Scientist: How does a nanobody grip a surface where greasy side chains lie among charged and polar ones? The target is a bacterial addiction module toxin of the RelE/StbE family.

Its sequence: MVKINWTPQSKNDLIAIADFIAQNSVKYARIQVQRIRERVRQLATFPNSGRIVPELNIPRIREVILGNYRIIYITATDERIDILTIHHSAKLLDI

The starting nanobody: DVQLVESGGGLVQPGGSLRLSCAASGFIFIIKGMGWFRQAPGKEREFIGAIEGLSGKTYYAVSEKGRFTISRDNSKNTLYLQMNSLRPEDTAVYYCAAGLGSYSSSRRGNYDYWGQGTLVTVSS

The two are predicted to dock like this:
Amino acid sequence: MVKINWTPQSKNDLIAIADFIAQNSVKYARIQVQRIRERVRQLATFPNSGRIVPELNIPRIREVILGNYRIIYITATDERIDILTIHHSAKLLDI
Amino acid sequence: DVQLVESGGGLVQPGGSLRLSCAASGFIFIIKGMGWFRQAPGKEREFIGAIEGLSGKTYYAVSEKGRFTISRDNSKNTLYLQMNSLRPEDTAVYYCAAGLGSYSSSRRGNYDYWGQGTLVTVSS
């Protein structure tokens, strides 16, 4: 299993997502954060399971899709992945 | 190390146009939200517009009335501000800024990284 490192950007993105949802439902914000974290956890076992990000076309930079979220990561070493960003494909978030 | 360097400022006559550039380095350009701000002498830093990471969706301060356009060239890691129909009140130092994540904001407090600014003077 590989290590998972949350970059400062990915941490801020997760907080921004949670804060945005929590304006209407703290419960739903918590559920969505848990979904994202669980999907990221699965990458420890299957680090190459994501597809290459089409906008970048760099083999080590991959994404997995969870609903409207794109979770973008890099296989930084053979033993570590870094979560680069979590992007909501349908909405601009004003935080 | 994140660096943002603005260029393209200068003296222009009212009604003229300028394109400002912001050369970015030290991060993966396409995934970060970015914005343009300006500060006239004696005034607070004012939001002009922003571009979201990945999607590249843009939005602008209502006061700009469609005169300004934000674009980017991902192959050059460069953000642009096209300014048309310039007026003396557009005289200011113009800053590009990069946020903490892929999302952008009208609030200067949501940006961690700032360029040094480029001066635009609109005068006869």

Colleague: It has to cover nonpolar surface while leaving polar groups with partners. All structures and binding outcomes here are computed, not measured. Numbering is sequential along each chain, and each candidate carries substitutions in the parent, the best nanobody so far.

Scientist: If the parent acquires glycine 101 to alanine, in CDR3, which way does binding move?

Colleague: Downward, most likely. Gly101 grazes the target's Gln9 and Asp13, and the alanine candidate has no reliably modelled position. Perhaps the loop needs glycine's small size or backbone freedom.

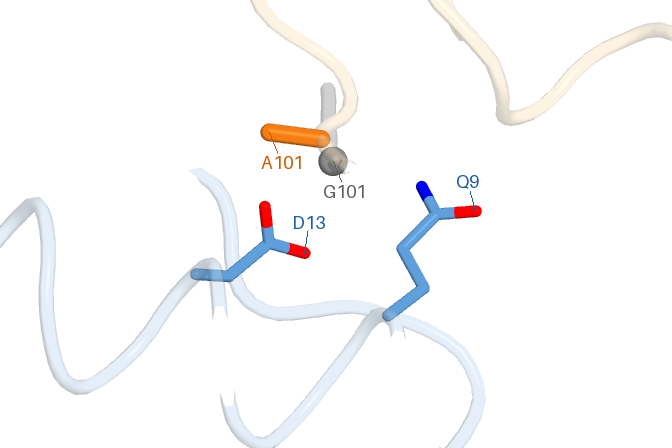
Glycine 101 to alanine near Gln9 and Asp13, with the old residue gray, the new orange and target residues blue. Here and below, any dashes link polar atoms that lie close in one sampled model; the text follows the consensus of the predictions, so the two can differ.

Scientist: Might isoleucine 30 to glutamate, in CDR1, weaken binding?

Colleague: Yes, far poorer binding is expected. Ile30 rests against the target's Glu55 and Leu56. The new arrangement is uncertain, but a carboxylate could repel Glu55 and would suit leucine poorly.

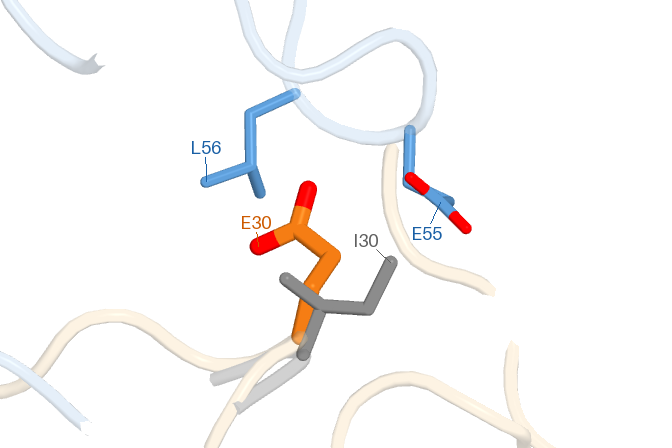
Isoleucine 30 to glutamate, with target Glu55 and Leu56.

Scientist: What's the verdict on glutamate 52 to aspartate, in CDR2, with glycine 101 to leucine?

Colleague: Unfavourable, with much weaker predicted binding. Glu52 lies against the target's His87 and Leu92, but this candidate cannot be placed confidently. Leucine may crowd CDR3, though either substitution could be responsible.

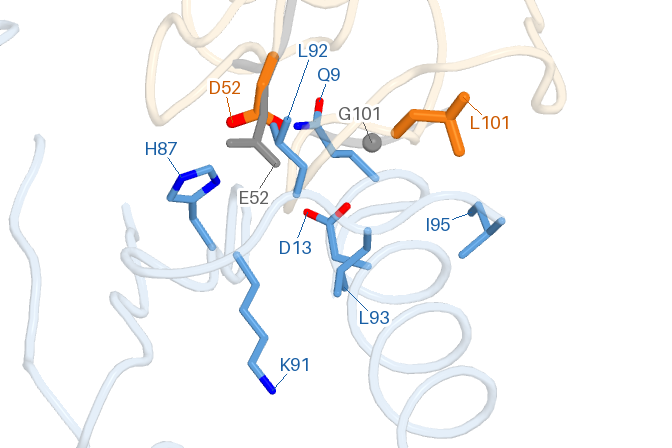
Glutamate 52 to aspartate and glycine 101 to leucine, overlaid on the parent's pose, with target Gln9, Asp13, His87 and Leu92.

Scientist: Suppose CDR3 takes tyrosine 103 to phenylalanine. Where does binding go?

Colleague: Down, by prediction. Tyr103 contacts the target's Asp13, Ile17, His87 and Leu93, and hydrogen-bonds to the backbone of its Ile86 and His88. Phenylalanine lacks the hydroxyl for those bonds, a plausible cause, although its placement is unresolved.

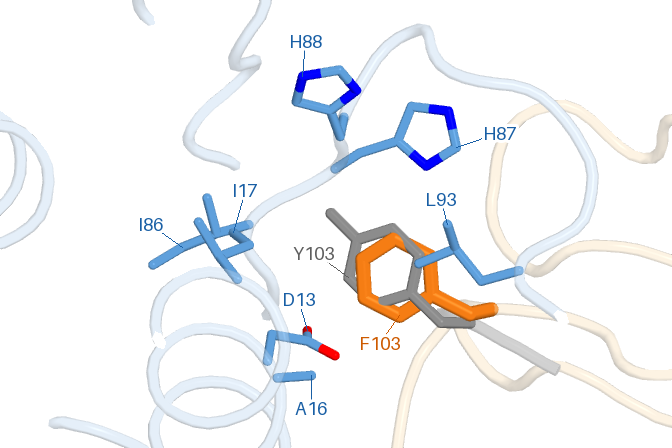
Tyrosine 103 to phenylalanine, with target Asp13, Ile86, His87 and His88.

Scientist: Might glutamate 52 to aspartate plus tyrosine 103 to aspartate bind more poorly?

Colleague: Yes, that is expected, and no dependable structure emerges. Aspartate would put charge where the aromatic ring nestles against the target, but the substitutions' effects can't be separated.

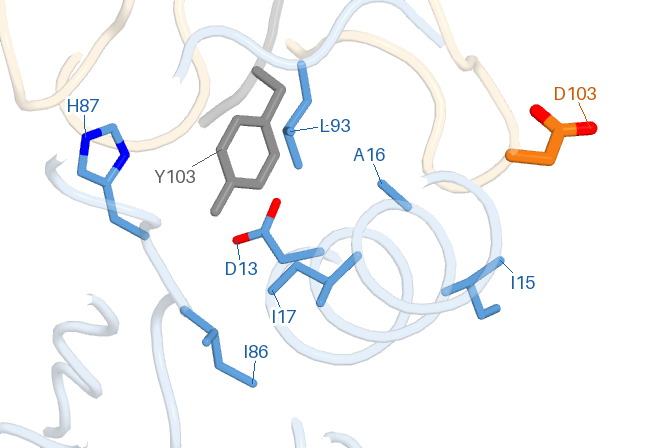
Tyrosine 103 to aspartate, overlaid on the parent's pose, with target Asp13, Ile17 and His87.

Scientist: What's the verdict on glycine 101 to proline?

Colleague: Unfavourable: predicted binding weakens. The geometry near target Gln9 and Asp13 becomes uncertain. Proline, like alanine and leucine, adds bulk and restricts the backbone, which again suggests a need for glycine.

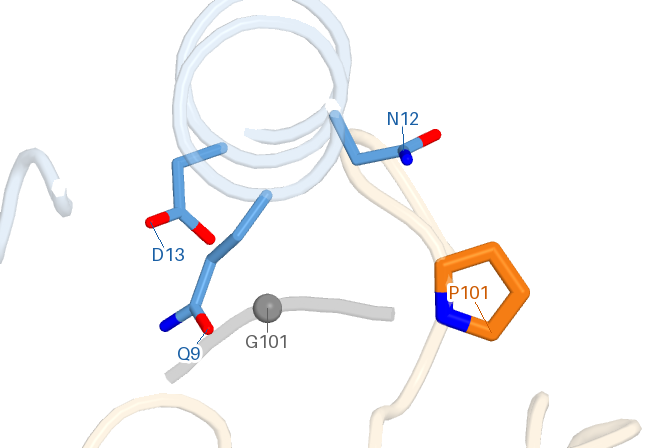
Glycine 101 to proline, overlaid on the parent's pose, with target Gln9, Asn12 and Asp13.

Scientist: If CDR3 acquires leucine 100 to arginine, which way does binding move?

Colleague: Upward, most likely, so this becomes the parent. Both side chains lie against target Asn12, a polar neighbour that may suit arginine better. Elsewhere, binder Tyr103 gains contact with target Ala16, and binder Ser106 hydrogen-bonds to target Asp94, so the benefit may be indirect.

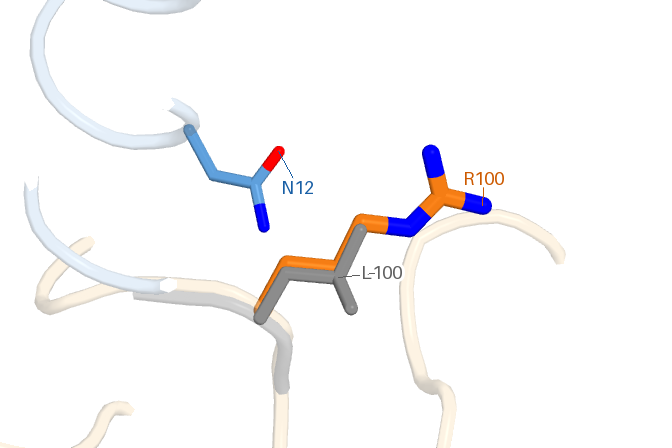
Leucine 100 to arginine, with target Asn12.

Scientist: Might serine 104 to threonine with arginine 107 to tryptophan, both in CDR3, weaken binding?

Colleague: Yes, a large drop is expected. Ser104 brushes target Leu92, Leu93 and Asp94, and Arg107 brushes that aspartate too. Thr104 only grazes target Ile95, while Trp107 finds no lasting partner. Binder Ser106 and Asn110 lose their hydrogen bonds to the target's tail, which may explain the decline.

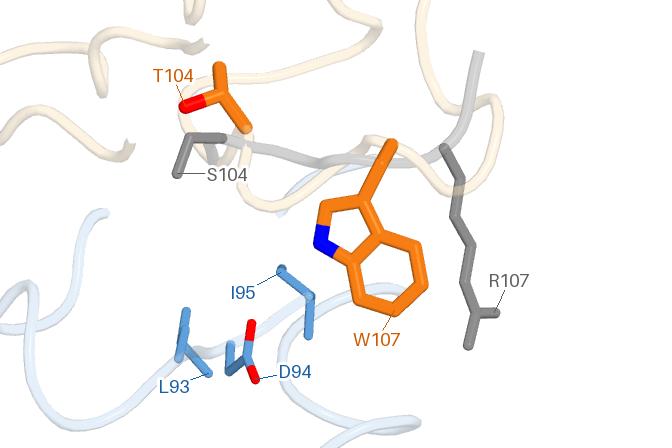
Serine 104 to threonine and arginine 107 to tryptophan, with target Leu93, Asp94 and Ile95.

Scientist: What's the verdict on leucine 54 to phenylalanine, in CDR2?

Colleague: Strongly unfavourable for predicted binding. Leu54 fits against target Arg70, Ile72 and His87. Phenylalanine trades Arg70 for Thr85, and binder Ile28 and Ile31 lose target Leu84. The larger ring may lever CDR1 away, outweighing a new hydrogen bond from binder Ser102 to target His87.

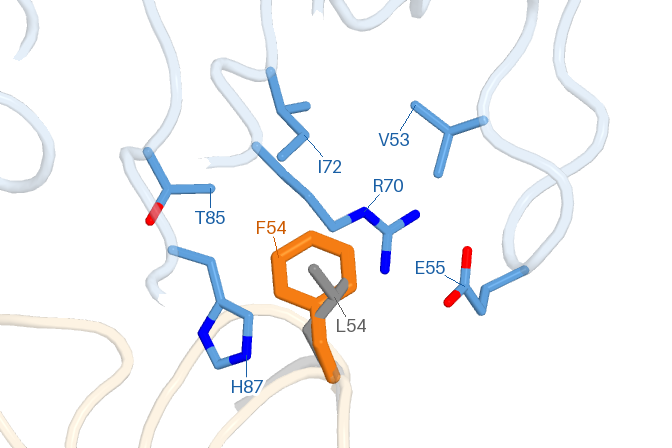
Leucine 54 to phenylalanine, with target Arg70, Ile72, Thr85 and His87.

Scientist: With lysine 32 to alanine, in CDR1, where would binding head?

Colleague: Sharply downward, the prediction says. Lys32 hydrogen-bonds to target Gln9, which alanine's methyl group cannot do. That loss may be why no convincing pose appears.

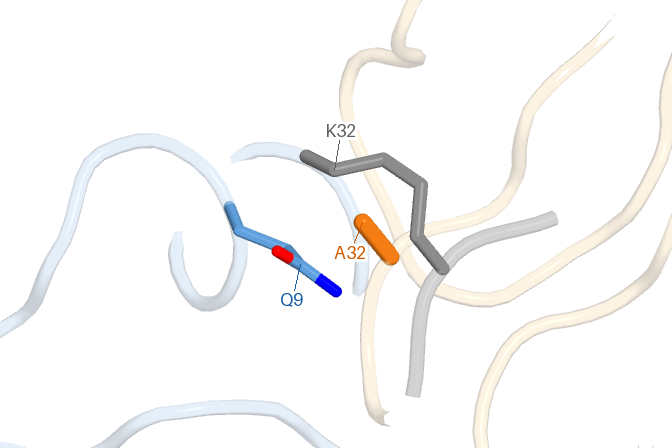
Lysine 32 to alanine, with target Gln9.

Scientist: Might lysine 57 to asparagine, in CDR2, with serine 104 to isoleucine bind more poorly?

Colleague: No; it is predicted to bind better, and both substitutions carry forward. Position 57 shifts its light touch from target Ser89 to Lys91. Ile104 presses against that lysine, whose long hydrocarbon stem can suit a nonpolar partner. Binder Gly53 and Thr58 gain backbone hydrogen bonds to target His87 and Lys91, respectively. Neither substitution can be credited alone.

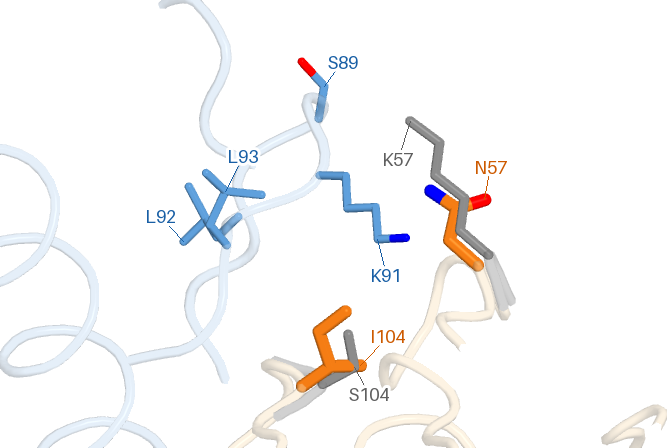
Lysine 57 to asparagine and serine 104 to isoleucine, with target Ser89, Lys91 and Leu93.

Scientist: What's the verdict on glutamate 52 to serine?

Colleague: Favourable: predicted binding improves greatly, making this the parent. Glu52 leans on target His87, whereas Ser52 hardly reaches it, yet binder Ser55 and Ser102 now hydrogen-bond to that histidine. A small, neutral residue may let these neighbours settle around it.

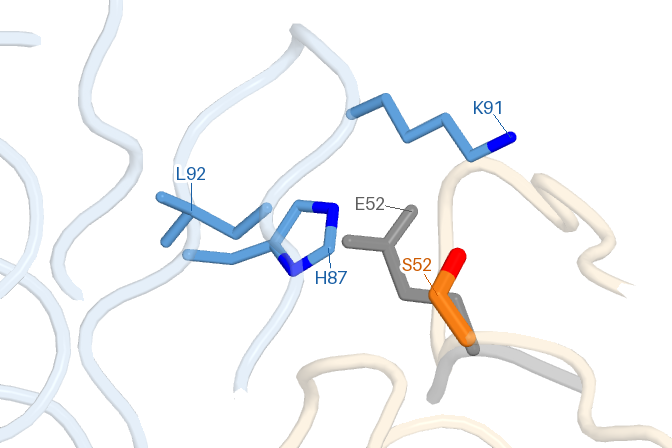
Glutamate 52 to serine, with target His87, Lys91 and Leu92.

Scientist: If this parent acquires serine 55 to tyrosine and isoleucine 104 to tyrosine, which way does binding move?

Colleague: Downward, most likely. Tyr55 hydrogen-bonds to target Arg70 instead of His87. Tyr104 lies against target Leu93 and Asp94 but lacks isoleucine's Lys91 contact and backbone pairing with Leu92 and Asp94. Binder Gly53 also loses its bond to the histidine. Together, these losses seem to outweigh gains at binder Ser102 and Tyr103.

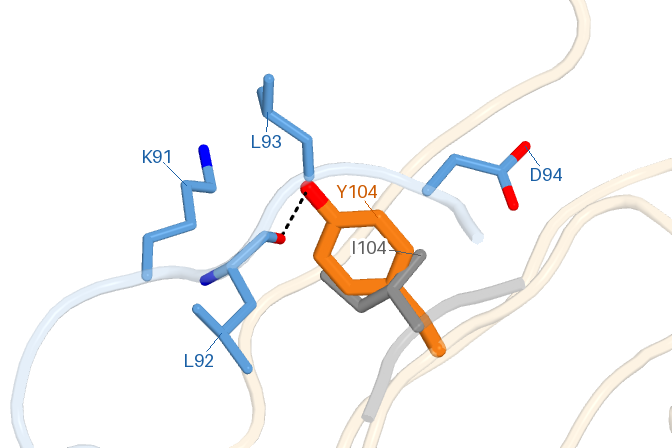
Isoleucine 104 to tyrosine, with target Lys91, Leu92, Leu93 and Asp94.

Scientist: Might isoleucine 30 to valine weaken binding?

Colleague: No; predicted binding is similar, and the parent stays. Valine keeps the contacts with target Glu55 and Leu56, so a smaller nonpolar side chain apparently suffices.

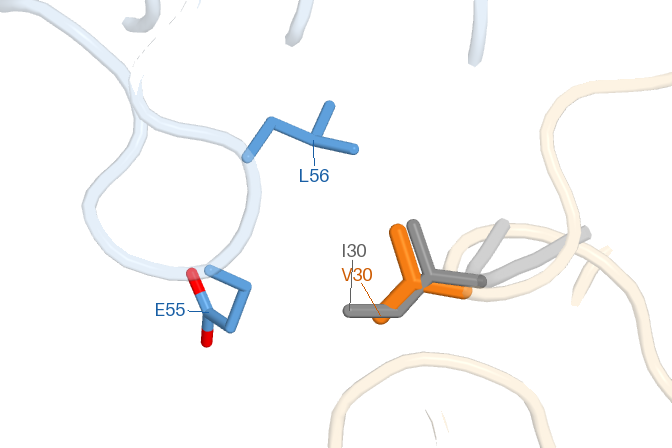
Isoleucine 30 to valine, with target Glu55 and Leu56.

Scientist: What's the verdict on isoleucine 31 to tyrosine, in CDR1?

Colleague: Unfavourable, with far weaker binding expected. Ile31 tucks against target Gln9, Leu84 and Thr85, its backbone hydrogen-bonding to the glutamine. Tyrosine may be too bulky, though there is no trustworthy pose to show it.

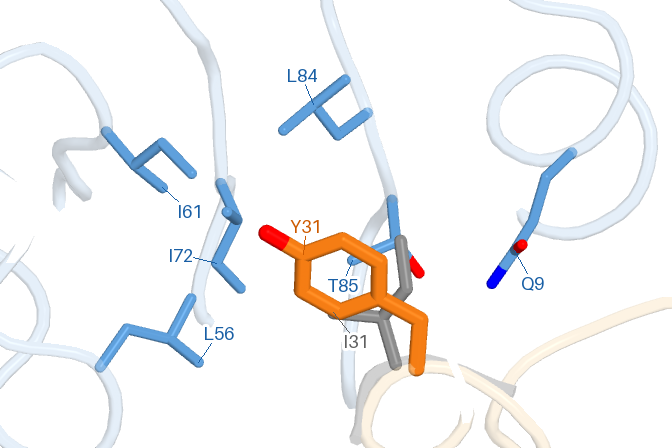
Isoleucine 31 to tyrosine, with target Gln9, Leu84 and Thr85.

Scientist: Suppose the same loop takes isoleucine 28 to leucine. Where does binding go?

Colleague: Probably nowhere; the prediction stays flat, and the parent keeps Ile28. Contact moves from target Leu84 to Leu56, apparently an even trade of nonpolar partners.

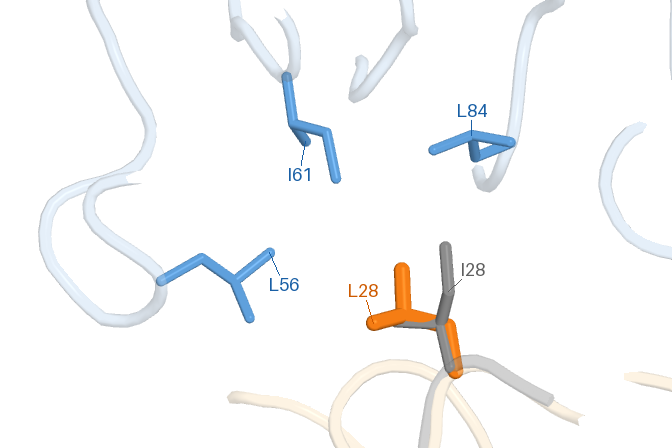
Isoleucine 28 to leucine, with target Leu56, Ile61 and Leu84.

Scientist: Might glycine 53 to threonine with serine 55 to isoleucine, in CDR2, bind more poorly?

Colleague: Yes, poorer binding is expected. Gly53 and Ser55 each hydrogen-bond to target His87, whereas Thr53 makes no stable contact and Ile55 only skims target Arg70, His87 and Ser89. Losing those bonds is a plausible cause, although contacts also shift elsewhere.

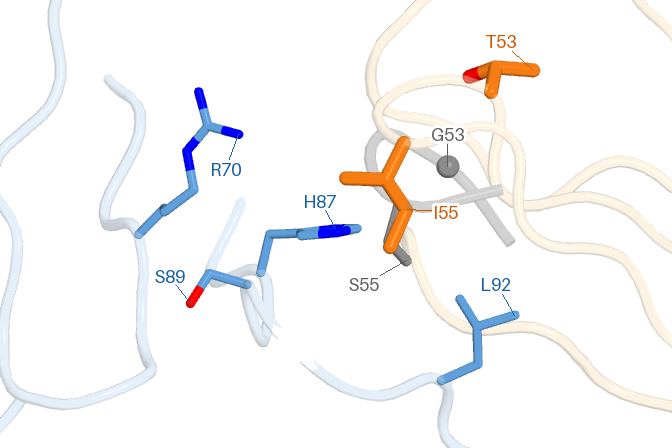
Glycine 53 to threonine and serine 55 to isoleucine, with target Arg70, His87 and Ser89.

Scientist: Which design comes out best overall?

Colleague: The one combining leucine 100 to arginine, lysine 57 to asparagine, serine 104 to isoleucine and glutamate 52 to serine. It is predicted to bind far better than the start, with a confidently modelled interface.

Its sequence: DVQLVESGGGLVQPGGSLRLSCAASGFIFIIKGMGWFRQAPGKEREFIGAISGLSGNTYYAVSEKGRFTISRDNSKNTLYLQMNSLRPEDTAVYYCAAGRGSYISSRRGNYDYWGQGTLVTVSS

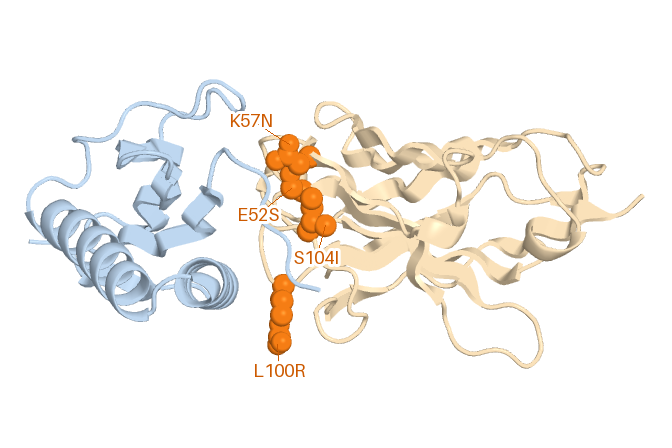
The final complex, with the target pale blue, the binder pale orange and side chains that differ from the start as orange spheres.

Scientist: So what does this target want from a binder?

Colleague: In CDR1, the predictions favour aliphatic side chains at 28, 30 and 31 around the target's Leu56 and Leu84, with Lys32 bonding to its Gln9. In CDR2, they favour small residues, Ser52, Gly53 and Ser55, around target His87, and Leu54 against target Ile72. In CDR3, they favour Arg100 beside target Asn12, flexible Gly101, and Tyr103 beside target Asp13. Ile104, introduced together with Asn57, lies along the target's tail, where binder Arg107 forms a salt bridge with Asp94.

They argue against negative charge at binder position 30, aromatic bulk at 31 or 54, trimming Lys32, replacing Gly101 or Tyr103, and combinations that give up hydrogen bonds to the target's His87 or Asp94.